# A minibinder along the strand edge of a Dabb family protein

The starting design was a 63-residue minibinder that lay against a Dabb family protein from Chitinophagaceae, pairing its first strand with a target strand. All structures and binding effects described here were computed, not measured.

Target: MTHFSRRKFLGTASLATLATTAFGCISTNSRNTLQQPKQKLMHQVYYWLKNPDSEDDKQKLIKGLHELVTVKQIKYSHIGVPQVFKADDPLKNYHISLLMIFDEPSGIDEYHKDDIHQKFVKDCGGLWSKTIKFDALAV

Starting design: GPGNAQLILNPDSPPMTDEEYEMLFQFFLARGMTEEEAEEVLRQAREDWEEARRNGEPAPKNV

Predicted starting complex, target first:
Amino acid sequence: MTHFSRRKFLGTASLATLATTAFGCISTNSRNTLQQPKQKLMHQVYYWLKNPDSEDDKQKLIKGLHELVTVKQIKYSHIGVPQVFKADDPLKNYHISLLMIFDEPSGIDEYHKDDIHQKFVKDCGGLWSKTIKFDALAV
Amino acid sequence: GPGNAQLILNPDSPPMTDEEYEMLFQFFLARGMTEEEAEEVLRQAREDWEEARRNGEPAPKNV
């Protein structure tokens, strides 16, 4: 029963020795630490309206989205409708689409905290029944 | 794979029907997701919807 705990003691001692040898290589690998790759972030959202026959609700969401895309971290945006709407086709029965591009992933976190985003959720969050979002990093 | 899908159900909407589930499942497959990935997105959305209703939360903020 006691041999199980002795193996753990021996393992921890060897790790401490290896950590001290790592300092000798830091100067050779510190070049260009500020040249981290920038990965743009694409944020896509599809909206399904609660009341799709209400033109007023649709226009209110569209207006809210036009205000939403003024958040300064958003470098590119597109607000649209399906090119061809088909109620019985799950790929073509969303009502509004949104695309945003951020220059780096931290931009979406700042976007979610922005007062403009909070106002959008407050004013328009009751208009849609569901959304689907896709977030993707550039390669 | 690139990008994760998230389905967000408005808490003040009715529960997802079986027909809606199947339509969304096919939507995710058509977008290139595996069956396992589509099932997980739908499962998570139902859990989030139930939790938001229990807590009296308005629409989720991650849109």

Target residues are marked as such throughout; all others belong to the binder. N4, Q6, I8 and N10 made backbone hydrogen bonds to target D135, K133, T131 and S129, respectively. Between them, A5, L7 and L9 rested on target F134, I132 and K130. The first helix covered the same face and reached target Y46, P90 and L91, while the C-terminal loop ended with V63 against target F120 and W128.

## The paired strand and its flanks

The first mutant, A59R with K61Y, left predicted affinity about unchanged. A59 had touched target G125 and W128, whereas R59 found no lasting partner. Y61 exchanged a backbone hydrogen bond to target H117 for contact with target W128, and E20 gained a salt bridge to target K130. Gains and losses may have cancelled, and the start remained the working design.

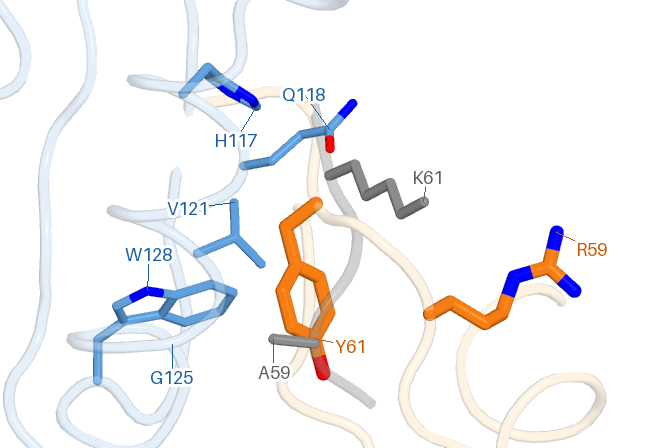
K61Y and A59R near target H117, G125 and W128, with old side chains gray, new ones orange and target residues blue. Here and below, any dashes link polar atoms that lie close in one sampled model; the text goes by what most predictions agree on, which may be fewer bonds.

The combination of L7F, L9Y and L24A was predicted to bind worse. All three leucines had contacted target K130, with L7 also reaching target I132. The mutant could not be placed reliably, so its contacts were unknown, but two added rings and a shortened helix residue may have spoiled a close aliphatic fit.

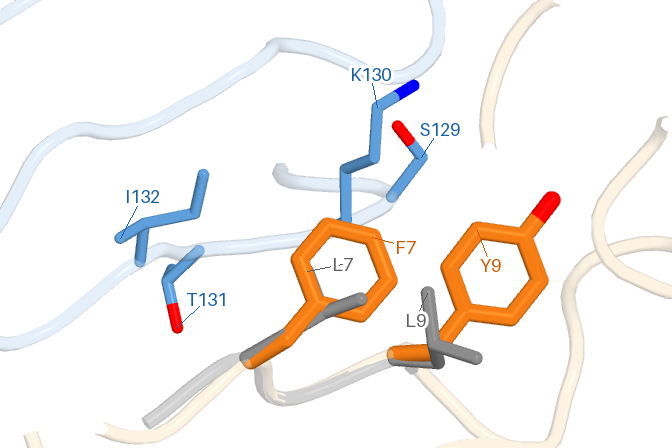
L7F and L9Y beside target K130 and I132.

With A5L and E20Y, predicted affinity fell sharply. A5 had sat against target F134, while E20 only grazed target K130. No dependable binding mode emerged; one possibility is that leucine needed more room than the alanine site offered.

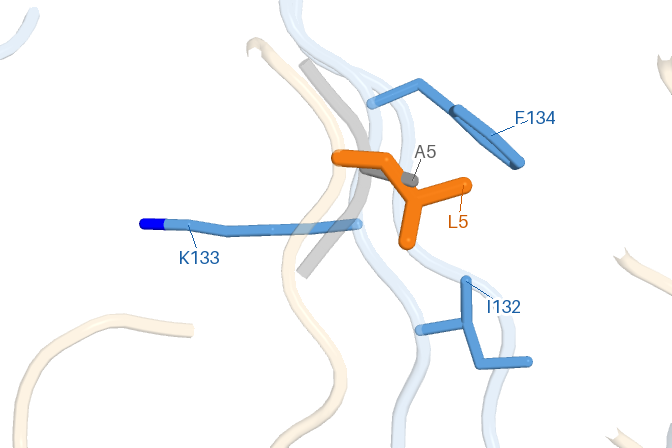
A5L beside target I132, K133 and F134.

L7Y with A30H had a negative predicted effect. The original residues had made nonpolar contacts with target I132 and L91, respectively. Larger, more polar rings may have suited these surfaces poorly, although the modelled complex was too uncertain to show this.

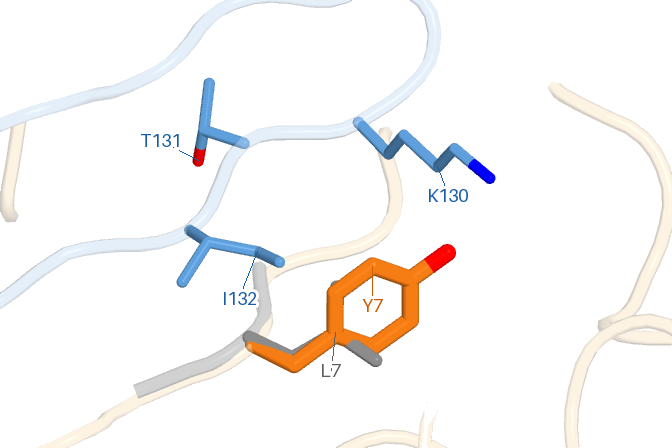
L7Y near target K130, T131 and I132.

The F28D, V63N mutant was predicted to bind far worse. F28 had leaned on target I132, and V63 on target F120, W128 and T131. The mutant had no clear placement, plausibly because polar groups are costly to bury against largely hydrophobic surfaces.

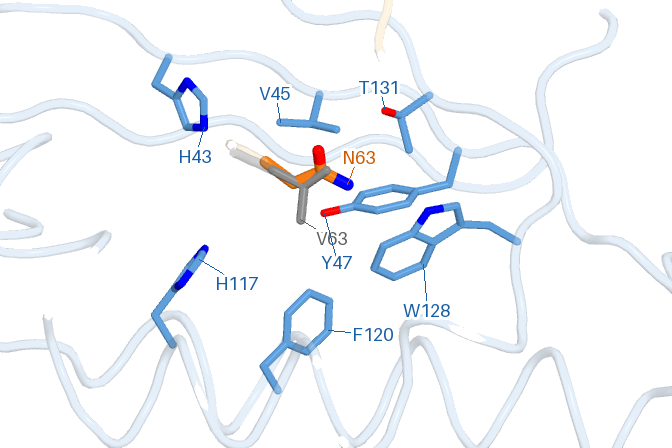
V63N among target Y47, H117, F120 and W128.

I8A together with L9Q lowered predicted affinity steeply. I8 had contacted target W128, and L9 target K130, on opposite faces of the strand. New contacts could not be assigned, but losing hydrophobic surface on both faces may have loosened the pairing.

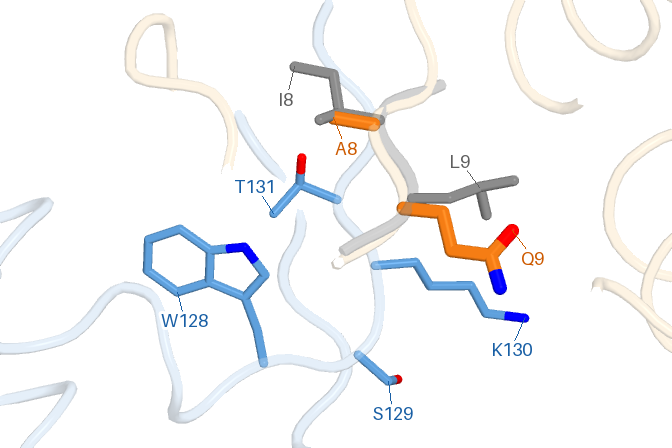
I8A and L9Q along target W128 to T131.

## The first helix and the C-terminal loop

For R31K with A59Y, the predicted effect was about neutral. Lysine preserved arginine's hydrogen bond to target Y46 and its contact with target F134, suggesting it could fill a similar role. Position 59 moved from target G125 and W128 to target V121. V63 gained side-chain contact with target H117, but the loop lost backbone hydrogen bonds at K61, N62 and V63. Neither mutation was kept.

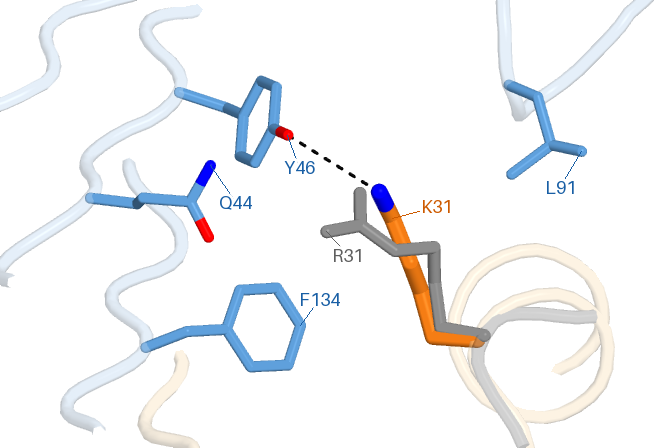
R31K near target Y46, L91 and F134.

Predicted affinity fell when M23W and R31W were combined. Methionine had touched only target P90, whereas W23 also reached target A87, D88 and N93. W31 stayed against target F134 but lost both the hydrogen bond and the packing with target Y46, a loss that may have outweighed the broader loop contact.

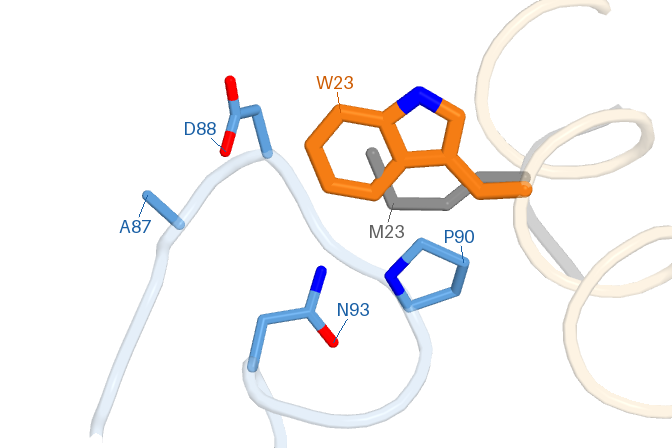
M23W beside target A87, D88, P90 and N93.

A mutant carrying A5T, A30L and V63Y was predicted to bind worse. The replaced residues had contacted target F134, target L91 and the patch around target W128, respectively. Each side chain grew, so crowding was possible, but there was no trustworthy model to check. The start was still the working design.

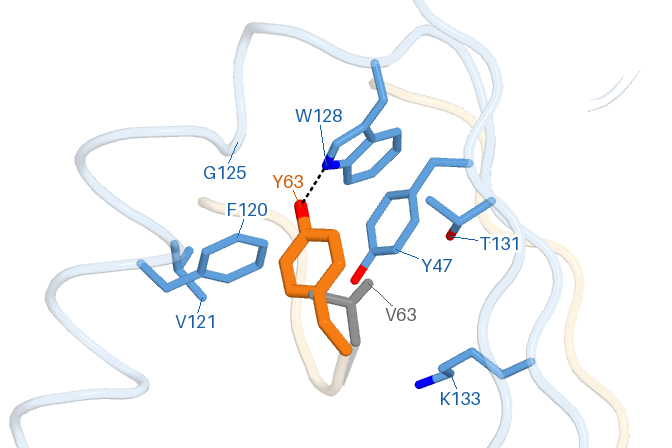
V63Y among target Y47, F120, V121 and W128.

## The ends of the paired strand

N10W with A52L raised predicted affinity, and this mutant became the working design. Tryptophan gave up asparagine's hydrogen bonds to the backbone of target G125 and W128, but kept the pairing with target S129 and extended its packing to target T131. Position 52, in the second helix, had no persistent target contact before or after. Elsewhere, M23 and L24 reached target W48 and E20 bridged to target K130, while Q6, L7 and M23 lost packing with target K133, K130 and P90, respectively. The benefit could not be assigned to either mutation alone.

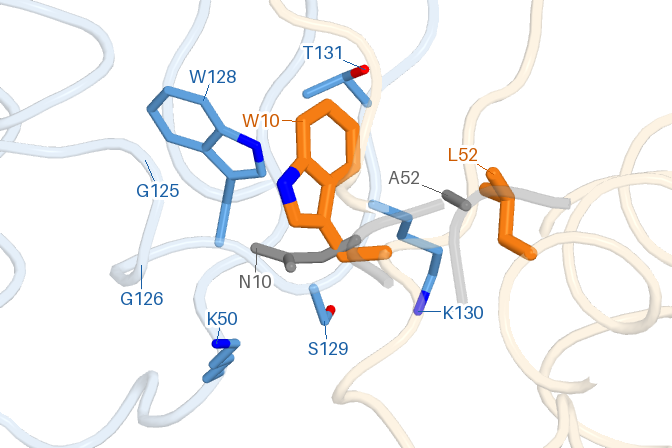
N10W and A52L, with target W128, S129 and T131.

The W10D, R31K mutant was predicted to bind better still, and both mutations were carried forward. D10 retained the backbone bond to target S129 and traded the ring's contacts with target W128 and T131 for a salt bridge to target K50. K31 held on to target Y46 and F134. Q6 and L7 recovered their lost packing, M23 moved from target W48 to target D88, and the E20 salt bridge disappeared. Since R31K had earlier been part of a neutral mutant, the new charge pair seemed the likelier cause, though it was not tested alone.

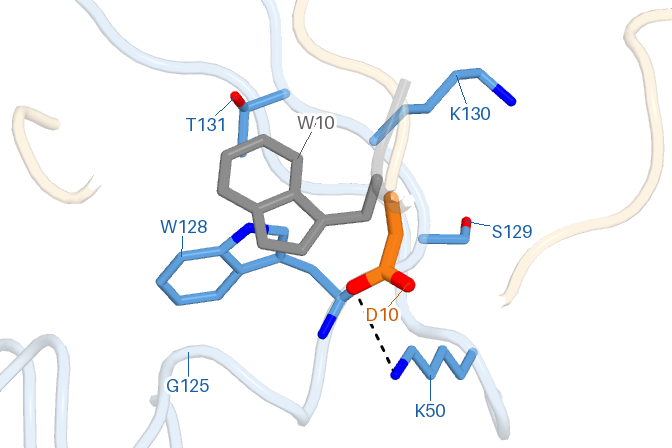
W10D near target K50, W128 and S129.

Together, N4S, A5V and Q6I had a strongly negative predicted effect. This segment had paired with target D135 and K133, with A5 against target F134 and the Q6 side chain also hydrogen bonding to target K133. The mutant's position was unresolved. Isoleucine cannot form that side-chain bond, and valine may have crowded position 5, as leucine and threonine perhaps had.

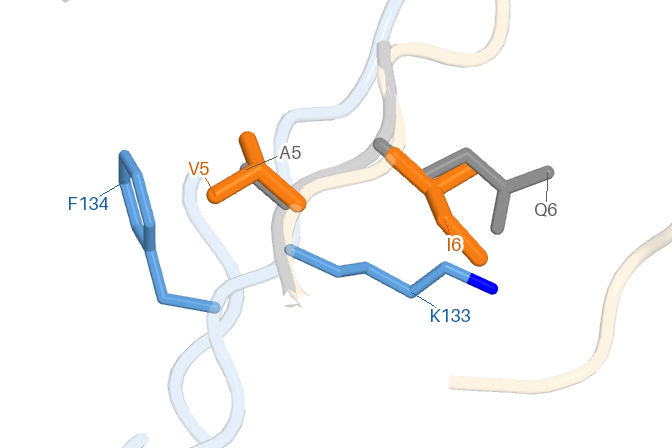
Q6I and A5V beside target K133 and F134, with the mutant superimposed on the working design's pose.

With N4G and L42I, predicted affinity rose, and the working design took on both. Glycine kept the backbone bond to target D135, which requires no side chain. Neither leucine nor isoleucine at position 42 engaged the target steadily. The salt bridge from E20 to target K130 returned, but the contacts otherwise did not explain the gain.

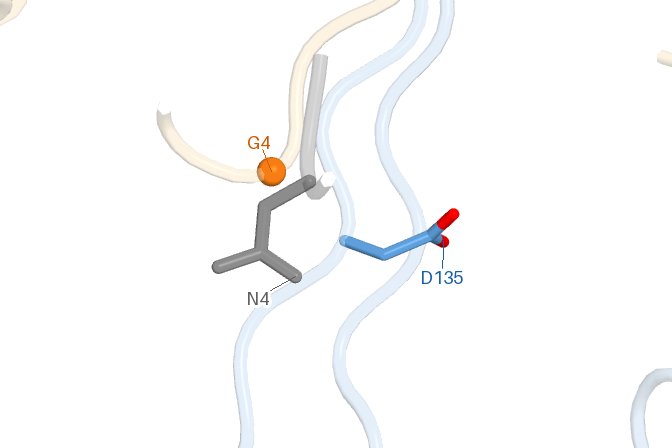
N4G opposite target D135.

## The strand centre and the following loop

I8T, S13E and W49Y had a positive predicted effect and were all retained. T8 made the same backbone bond to target T131 as I8; both residues are β-branched, which suits a strand. E13 replaced serine's hydrogen bond to the backbone of target S129 with packing against target K50 and S129, perhaps benefiting from the lysine's charge. Position 49 had no stable target contact in either form. M16 came to touch target K130 as E20 lost its salt bridge there. The individual contributions remained unseparated.

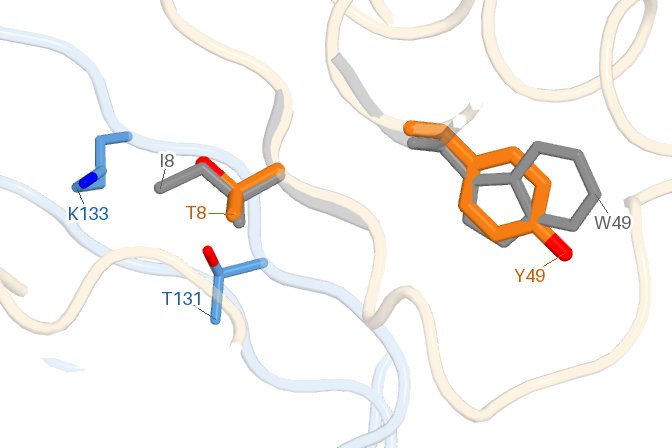
I8T and W49Y, with target T131 and K133.

Q6K with L7E was predicted to bind much worse. Q6 had hydrogen bonded to target K133, and L7 had covered target I132. No reliable complex was obtained, but K6 may have repelled the target lysine, and E7 would have brought a charge into a hydrophobic contact.

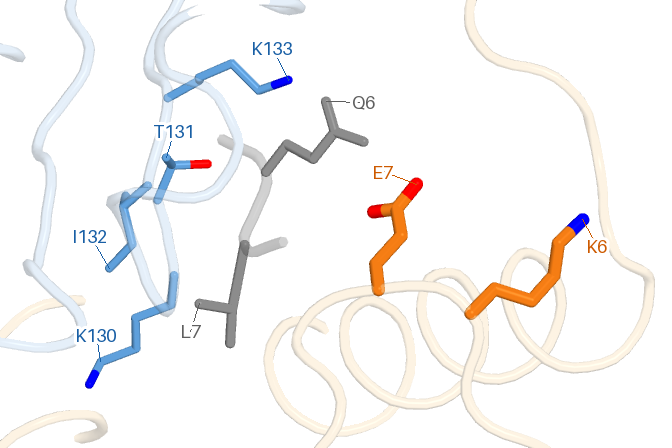
L7E and Q6K near target I132 and K133, with the mutant overlaid on the working design's pose.

After D10A and F28Y, predicted affinity dropped markedly. A10 kept the backbone bond to target S129 but lost the salt bridge to target K50, which D12 took up. Y28 touched target I132 and F134 as phenylalanine had, while M16 left target K130 and M23 left target D88 and D89. The missing aspartate, a hydroxyl in a nonpolar site, or both could have been responsible.

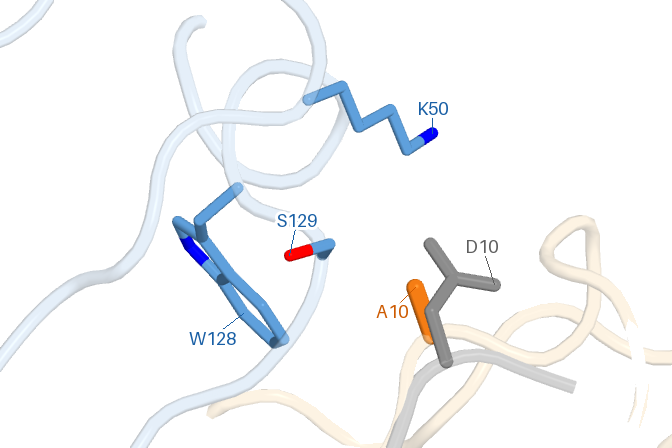
D10A near target K50, W128 and S129.

The predicted effect of T8F with L9F was large and negative. F8 kept the backbone bond to target T131 and added contact with target W128, and F9 stayed on target K130. However, the binder shifted, with N62 meeting target H117 and M23 losing target D88 and D89. The rings may have fitted only by displacing the rest of the interface.

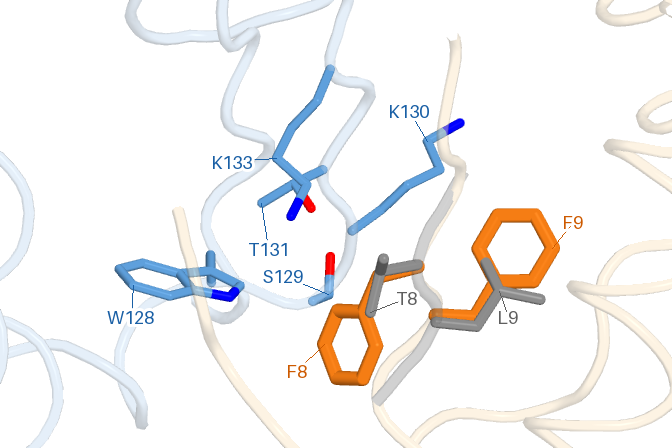
T8F and L9F beside target W128, K130 and T131.

## The whole interface

The best design was the working design reached with I8T, S13E and W49Y. Relative to the start, it also carried N4G, N10D, R31K, L42I and A52L. It was predicted to bind far better than the start, and its interface was modelled with confidence.

Final design: GPGGAQLTLDPDEPPMTDEEYEMLFQFFLAKGMTEEEAEEVIRQAREDYEELRRNGEPAPKNV

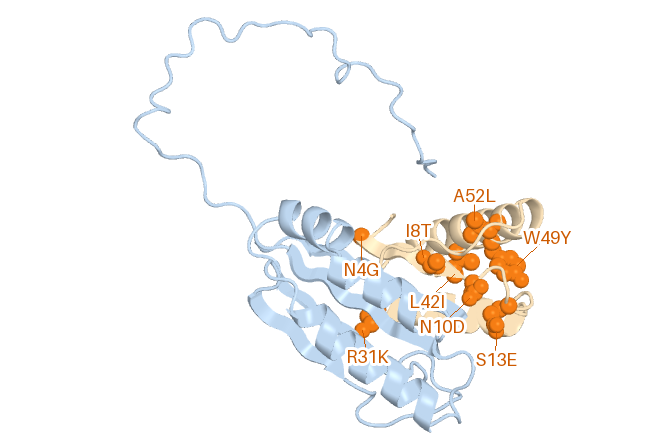
The final complex, with the target pale blue, the binder pale orange and side chains that differ from the start as orange spheres.

Because mutations were always combined, preferences at single positions remain inferences. The predictions favored a strand paired through positions 4, 6, 8 and 10 with target D135 to S129, with glycine sufficient at 4, glutamine at 6 and threonine at 8. They favored a hydrophobic face over target K130, I132 and F134, built from a small A5, leucines at 7, 9 and 24, and F28; F27 made broad contacts but was never varied. At the rim, they favored acidic residues at 10 and 13 near target K50, lysine or arginine at 31 for target Y46, and valine at 63 against target W128. They disfavored larger residues at 5, aromatic rings at 7 to 9, polar replacements at 7, 9, 28 and 63, and extra helix bulk at the cost of the hydrogen bond to target Y46.